A tryptophan on one helix of the endoribonuclease YbeY, from Novosphingobium aromaticivorans, was the most distinctive residue of the site considered here. Nearby lay a set of β-strands bearing both acidic and hydrophobic side chains, and methionines in the adjoining loops. The starting binder was an 83-residue miniprotein. Nothing was measured in a laboratory: every structure was modelled, and every effect was judged by computation.

Target sequence: MSAPILEMDIDPVWGDAIDWEDIASRAAEAAAKVAPELAHENLLVSVVLADDDEVHALNKQWRAKDKPTNVLSFPMLSREEVLHAAADEGAPGMLGDMILAHGVCTREAAEKGVSVETHATHLVVHGLLHLAGYDHELGEAEAEEMENLERKALALMGIADPYAVED

Starting binder: MSILELRRRLLRIFEEFKGDAERLREKITEFLNNNGFRVEDFLIVPDSEDPNRAKVMYVLFERGGIRYLVYINDRFLLMRVVQ

This is the structural model for those sequences.
Amino acid sequence: MSAPILEMDIDPVWGDAIDWEDIASRAAEAAAKVAPELAHENLLVSVVLADDDEVHALNKQWRAKDKPTNVLSFPMLSREEVLHAAADEGAPGMLGDMILAHGVCTREAAEKGVSVETHATHLVVHGLLHLAGYDHELGEAEAEEMENLERKALALMGIADPYAVED
Amino acid sequence: MSILELRRRLLRIFEEFKGDAERLREKITEFLNNNGFRVEDFLIVPDSEDPNRAKVMYVLFERGGIRYLVYINDRFLLMRVVQ
Repeated sequence: MSAPILEMDIDPVWGDAIDWEDIASRAAEAAAKVAPELAHENLLVSVVLADDDEVHALNKQWRAKDKPTNVLSFPMLSREEVLHAAADEGAPGMLGDMILAHGVCTREAAEKGVSVETHATHLVVHGLLHLAGYDHELGEAEAEEMENLERKALALMGIADPYAVED
Repeated sequence: MSILELRRRLLRIFEEFKGDAERLREKITEFLNNNGFRVEDFLIVPDSEDPNRAKVMYVLFERGGIRYLVYINDRFLLMRVVQ
């Protein structure tokens, strides 16, 4: 199964105990299974695992020109352009960038009662779907569509539904 | 020039000239202008220990009605399309 090529930069705060490149690659494979437009090796994504200060500075600088997100992702292509790039398997398609904050990810994982690895997997799937042109903030139908794909991708990896209502 | 090549060239220029922020600004602007982009805004955040050295660079530029905002530091580049 083809998936996007990930170019990764990992801040030391994430540590060496977890193979974060493997985590992100598996997330990309799962995303490609539920969103076939991502199932192409000509697609490139930059994934940055950063510290909180870097993400905070970016969020502050760009907030006036952008909307809030849990994961900062920066699409380079419109939805239509993603579909075109996927269909043209001979040409490279830079989908864009995503950046995760270690401390935010750790706190959110603790709040959800899951491992940091599991939460980061969800955030990478989420970022990839956003780069593919799905948008959680366009409306209720669009949010439901994106969340359903996230649930399906995580289920393929044996990860529980991140949007389940607790108790 | 593809977006991937543009990103790689910007990062390479940053790596080469980050030790001289005035020259870095000149080189990035020259590169973008020579490739048909128009620079709209530029911000360099200097290194706290060496004010002549660039720690972070933000560049806003445009071509063909499409605006791009680029963030570059010592480790990575982020780029977004701006409406």

In the starting model, the binder's fourth strand ran alongside the target, with Met79 making a backbone hydrogen bond to YbeY's Asp97. The binder's first helix lay against target Met76 and Met94, its middle strands covered target Trp62, and a loop reached target Asp9, Asp11 and Glu54. Each step mutated the best design so far, called the incumbent.

The first step changed Ile3 to Phe and Arg75 to Asn, and was predicted to diminish binding sharply. Ile3, on the first helix, had packed against target Met76 and Met94, while Arg75, in the loop, had formed salt bridges with target Asp9, Asp11 and Glu54. The mutant could not be placed on YbeY with confidence. A short, neutral asparagine cannot make such bridges, although the bulkier phenylalanine may also have contributed. The starting design remained the incumbent.

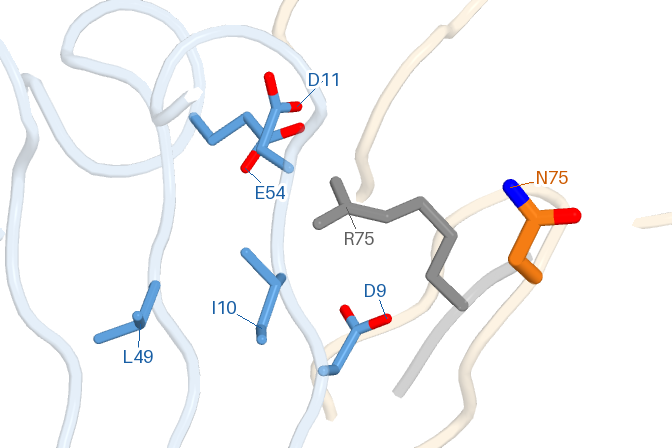
Arg75 to Asn near target Asp9, Asp11 and Glu54, with the old side chain gray, the new one orange and target residues blue. In every panel, a dashed line is a polar contact in that particular model; only those that persist from model to model count as bonds in the text.

Leu4 to Phe, together with Arg80 to Gln, was predicted to boost binding. On the first helix, leucine had packed against target Leu44; the larger ring kept that contact and extended to target Pro92, Gly93 and Met94. On the fourth strand, arginine had rested on target Trp62 and Phe74, whereas glutamine packed against Phe74 and Pro75 and hydrogen-bonded to target Arg63, a neighbour likely to suit a neutral amide better than another positive charge. The binder's Val81 gained a backbone hydrogen bond to target Pro75, although its Arg8 lost a salt bridge to target Glu7. Either mutation could have supplied the gain, and both were carried forward.

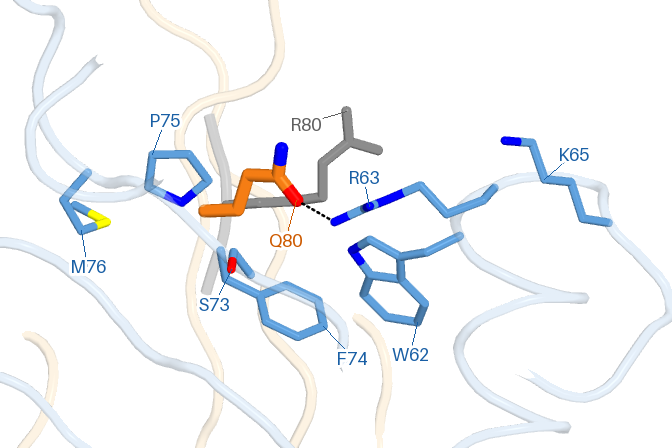
Arg80 to Gln among target Trp62, Arg63, Phe74 and Pro75.

Predicted binding diminished when Leu43 to Asn was combined with Tyr58 to Thr. Leu43, on the first strand, had only grazed target Gln61, and asparagine made no lasting contact. Tyr58, on the second strand, had covered target Gln61 and Trp62, but threonine merely brushed Gln61. The missing ring seemed the likelier cause, and the pair was discarded.

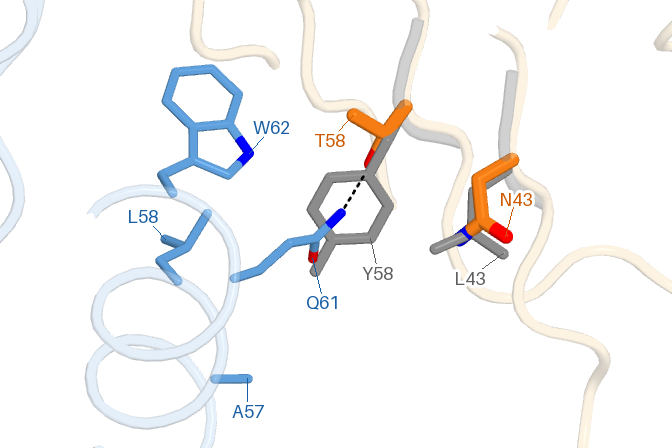
Tyr58 to Thr and Leu43 to Asn beside target Gln61 and Trp62.

The next step, Leu69 to Ile with Arg75 to Phe, was predicted to diminish binding greatly. Leu69, on the third strand, had packed against target Trp62, and no reliable complex emerged to show whether isoleucine could do likewise. Phenylalanine offered no charge to the acidic residues that Arg75 had engaged, which may have been the larger problem. Neither mutation was kept.

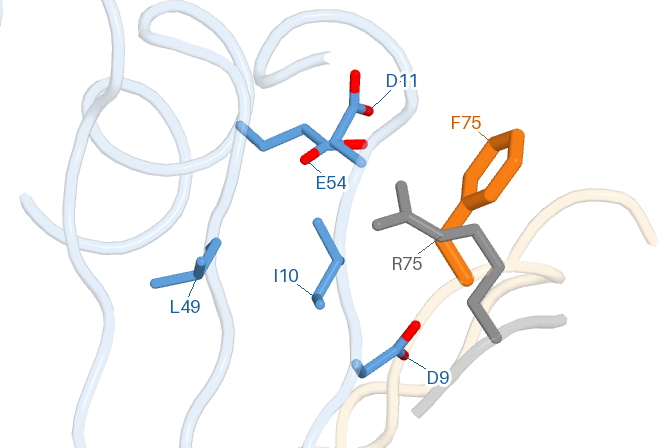
Arg75 to Phe facing target Asp9, Asp11 and Glu54.

Ile3 to Leu and Phe76 to Met together brought a steep fall in predicted binding. Phe76, in the loop, had rested on target Asp9, Val48 and Ile99, and Ile3 on the target's methionines. Both replacements preserved hydrophobic character while altering shape, yet the binder's placement became uncertain. Shape may therefore have mattered at one or both positions. The incumbent stood.

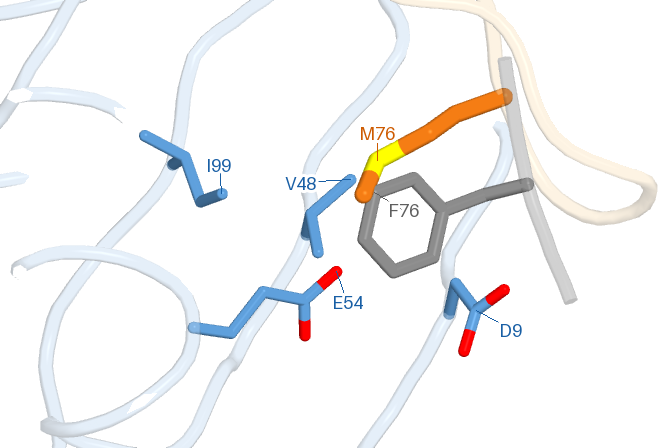
Phe76 to Met near target Asp9, Val48, Glu54 and Ile99.

Val70 to Ala, made alone, was predicted to boost binding and gave a new incumbent. This third-strand residue had only marginal contact with target Trp62 before and after, so its own contacts did not explain the gain. The neighbouring binder residue, Tyr71, acquired a hydrogen bond to target Glu54, perhaps because the smaller side chain let the strand settle differently.

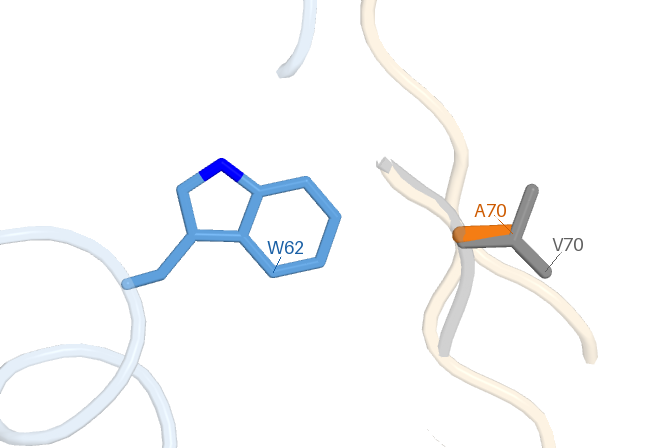
Val70 to Ala near target Trp62.

Changing Tyr58 to Ser was predicted to diminish binding. Serine formed a hydrogen bond with target Gln61 but gave up the packing on Gln61 and Trp62. Hydrogen bonds from binder Tyr71 to target Glu54 and from binder Gln80 to target Trp62 also disappeared. Taken with the threonine variant, this suggested that a small hydroxyl side chain could not replace a broad aromatic surface, and tyrosine was retained.

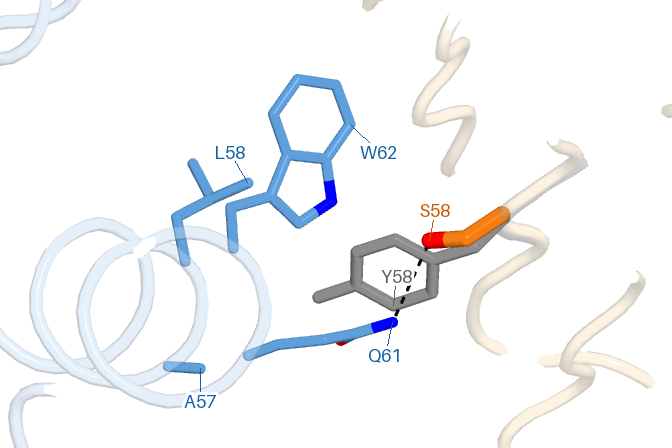
Tyr58 to Ser beside target Gln61 and Trp62.

With Asn73 to Glu, predicted binding diminished severely. The loop asparagine had hydrogen-bonded to target Glu54, and the mutant had no dependable position on the target. Glutamate replaced a hydrogen-bond donor with a negative charge beside another carboxylate, so both the lost bond and repulsion were plausible causes. Asn73 stayed.

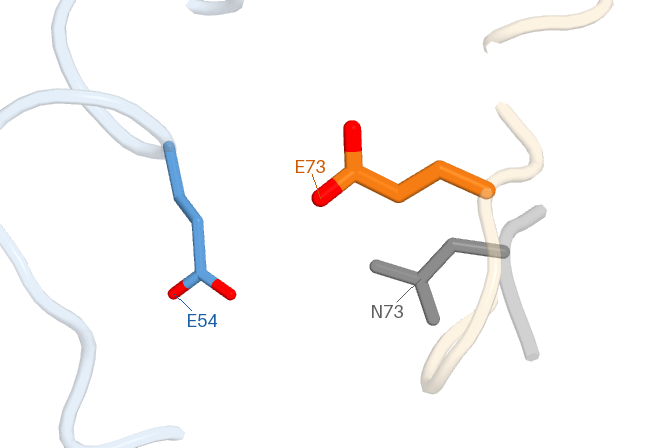
Asn73 to Glu next to target Glu54.

Val81 to Ala left predicted binding essentially unchanged. At this position on the fourth strand, alanine preserved both the backbone hydrogen bond to target Pro75 and the packing on target Met76, although binder Arg75 lost its packing on target Asp11. A main-chain bond needs no particular side chain, which probably explained the tolerance. The incumbent kept its valine.

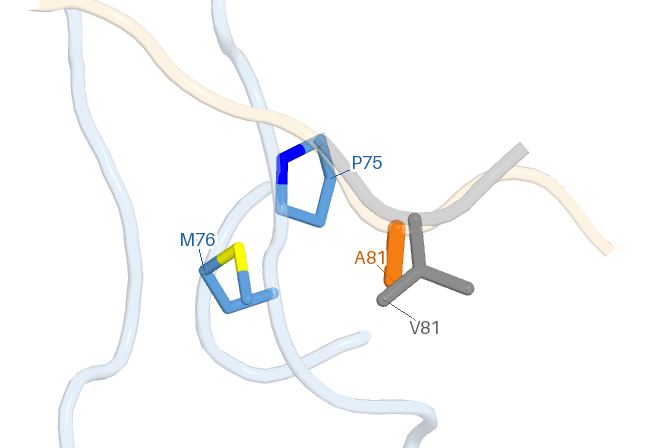
Val81 to Ala against target Pro75 and Met76.

Ala70 to Tyr, paired with Arg75 to Phe, was predicted to diminish binding markedly, and no trustworthy complex was obtained. Tyrosine introduced bulk where alanine had scarcely reached target Trp62, while phenylalanine again removed the loop's salt bridges to the acidic patch. The two effects could not be separated, and both mutations were dropped.

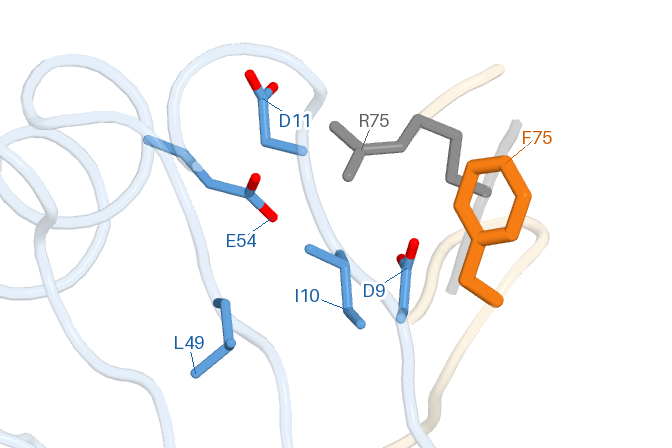
Arg75 to Phe beside target Asp9, Ile10, Asp11 and Glu54.

The combination of Asn73 to Thr and Phe76 to Lys also greatly diminished predicted binding. Threonine lost the hydrogen bond to target Glu54. Lysine still packed on target Asp9 and Val48 and formed salt bridges with Asp9 and Glu54, but no longer reached Ile99. Meanwhile, binder Arg75 lost its salt bridge to Asp9, suggesting that the lysine competed with it for the same partner. The new charge pairs did not make up for the losses, and the incumbent was unchanged.

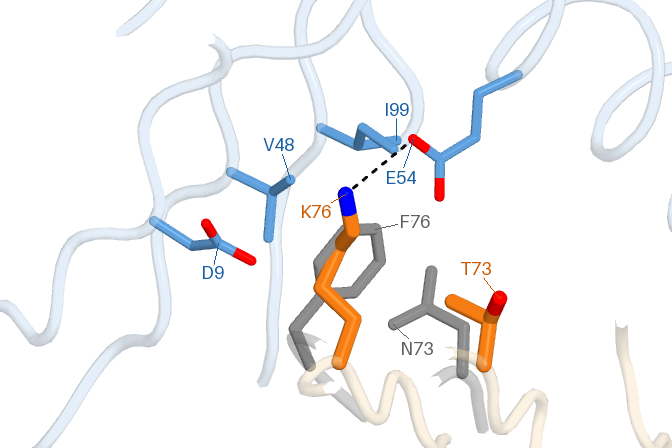
Phe76 to Lys and Asn73 to Thr near target Asp9, Val48, Glu54 and Ile99.

Arg75 to Leu, on its own, was predicted to diminish binding drastically and was rejected. Leucine could offer packing but no salt bridges to target Asp9, Asp11 or Glu54, and the model no longer settled on a convincing placement. Removing the arginine was thus sufficient for a large loss. In agreement with the asparagine and phenylalanine variants, its long, positively charged side chain appeared to anchor the loop.

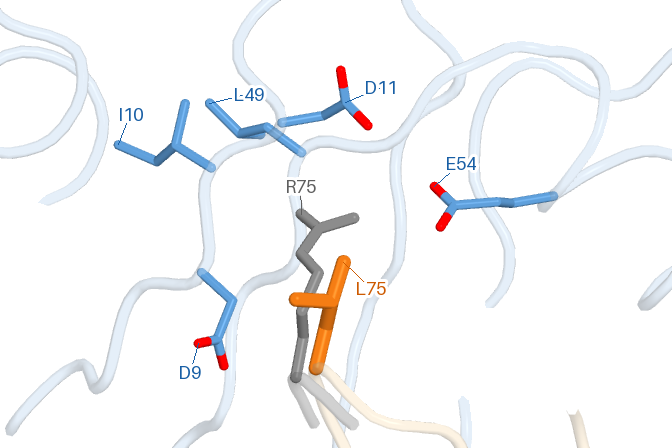
Arg75 to Leu facing target Asp9, Asp11 and Glu54.

A boost in predicted binding followed Ile66 to Arg with Phe76 to His. On the third strand, isoleucine had made no persistent target contact, whereas arginine formed a salt bridge with target Glu81. Histidine kept a flat ring against target Asp9 and Val48 and added hydrogen bonds to Asp9 and Glu54, although the packing on Ile99 was lost. Unlike methionine or lysine, it combined a ring with polar nitrogens, which may have suited this partly acidic, partly hydrophobic surface. Binder Arg75 lost its salt bridge to Glu54 but gained a hydrogen bond to the backbone of target Ile10. Both mutations entered the incumbent, with their separate contributions unresolved.

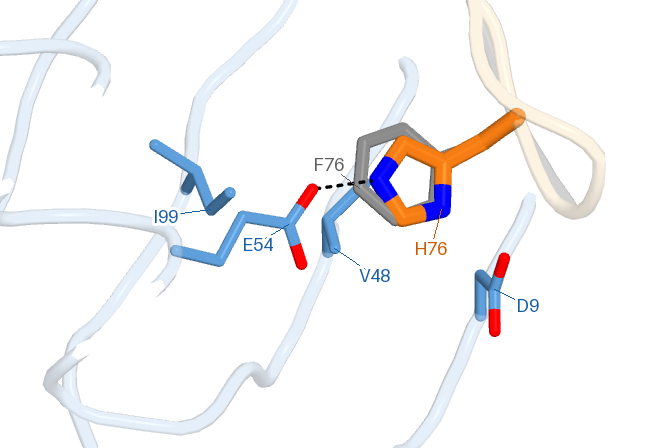
Phe76 to His among target Asp9, Val48, Glu54 and Ile99.

Glu26 to Arg and Leu69 to His had no appreciable net effect on predicted binding. Position 26, on the second helix, made no sustained target contact in either form. Histidine packed on target Trp62 as leucine had and added a hydrogen bond to it, but binder Gln80 lost its own bond to that residue. One interaction seemed simply to have replaced another, and the pair was not adopted.

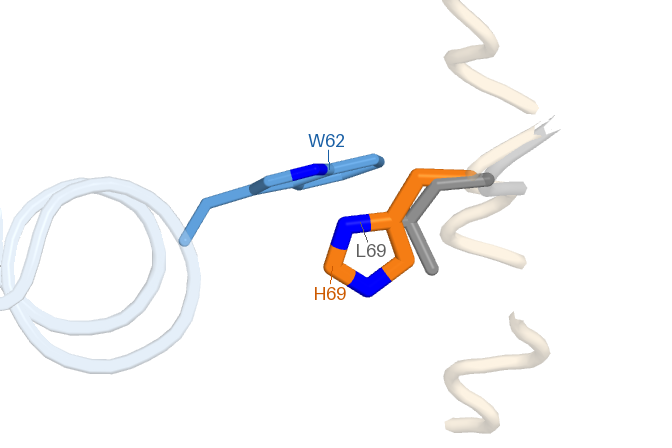
Leu69 to His against target Trp62.

Arg66 to Met with Gln80 to Phe was predicted to diminish binding heavily. Methionine forfeited the salt bridge to target Glu81. Glutamine had hydrogen-bonded to target Trp62 and Arg63 and packed on Trp62, Phe74 and Pro75; phenylalanine retained only the contact with Phe74. The backbone bond between binder Val81 and target Pro75 also vanished, suggesting that the ring displaced the end of the strand. Both polar residues were retained.

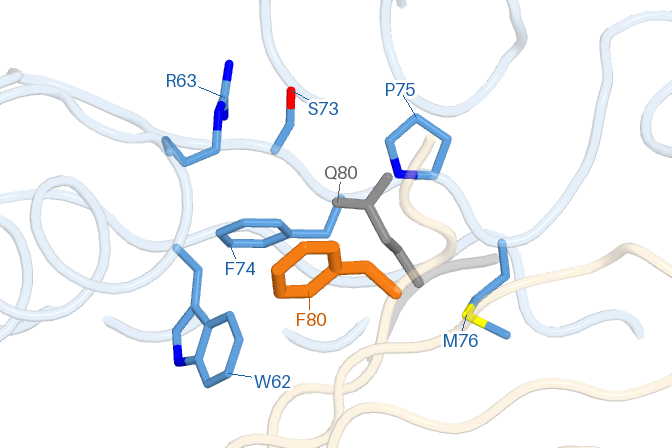
Gln80 to Phe among target Trp62, Arg63, Phe74 and Pro75.

Predicted binding fell steeply on changing Arg7 to Tyr. This first-helix arginine had packed on target Met94 and formed a salt bridge with target Asp97. Tyrosine still touched Met94 and hydrogen-bonded to Asp97, but binder Phe4 lost contact with target Gly93, and binder Leu78 with target Leu58. A neutral, rigid ring was apparently a poor substitute for a flexible cation, and the arginine stayed.

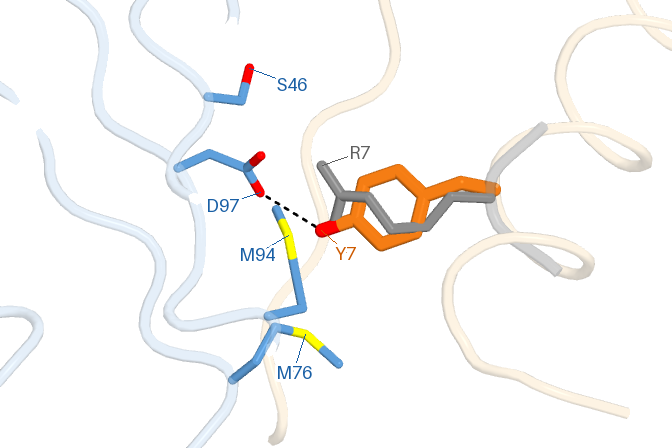
Arg7 to Tyr near target Met94 and Asp97.

Arg66 to Gly, combined with Leu77 to Arg, was predicted to diminish binding profoundly, leaving the binder's placement unresolved. Glycine removed the side chain that paired with target Glu81 and may have loosened the third strand. Leu77, on the fourth strand, had only skimmed target Asp97, so its contacts explained little; a charge there might have disturbed the binder's own packing. Neither mutation was carried forward.

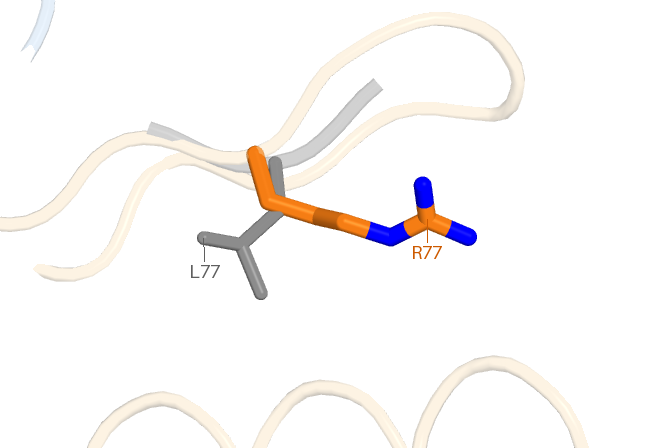
Leu77 to Arg, with no target residue close enough to be drawn.

The best design overall therefore carried Leu4 to Phe, Ile66 to Arg, Val70 to Ala, Phe76 to His and Arg80 to Gln. It was predicted to bind far better than the starting design, and its interface was modelled with confidence.

Final binder: MSIFELRRRLLRIFEEFKGDAERLREKITEFLNNNGFRVEDFLIVPDSEDPNRAKVMYVLFERGGRRYLAYINDRHLLMQVVQ

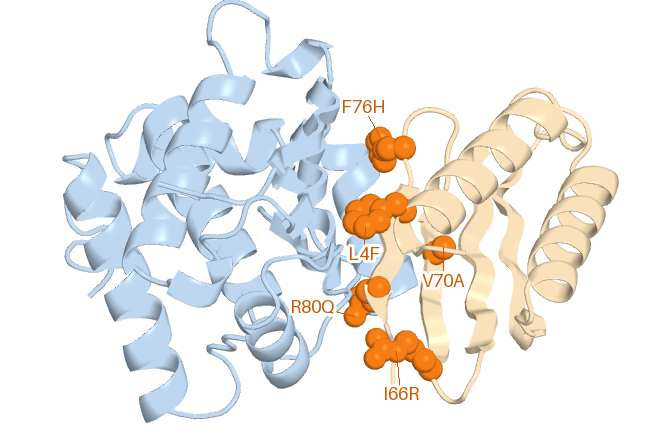
The final complex, with the target pale blue, the binder pale orange and side chains that differ from the start as orange spheres.

The predictions favored a binder that met YbeY's acidic residues with well-placed cations and hydrogen-bond donors. Single mutations supported Arg75 against target Asp9 and Asp11, Arg7 against target Asp97, and Asn73 against target Glu54. They also supported an aromatic residue at position 58 over target Gln61 and Trp62, and a small one at position 70. Paired mutations pointed, less decisively, to Phe4 on the target loop around Met94, Arg66 opposite target Glu81, His76 between target Asp9 and Glu54, and Gln80 beside target Trp62 and Arg63. Backbone hydrogen bonds from positions 79 and 81 held the fourth strand against the target, with alanine tolerated at 81. The changes to avoid, on these predictions, were neutral replacements for Arg7 or Arg75, an acid facing target Glu54 and a small side chain at position 58, and probably also lysine at 76 or a bulky hydrophobic ring at 80.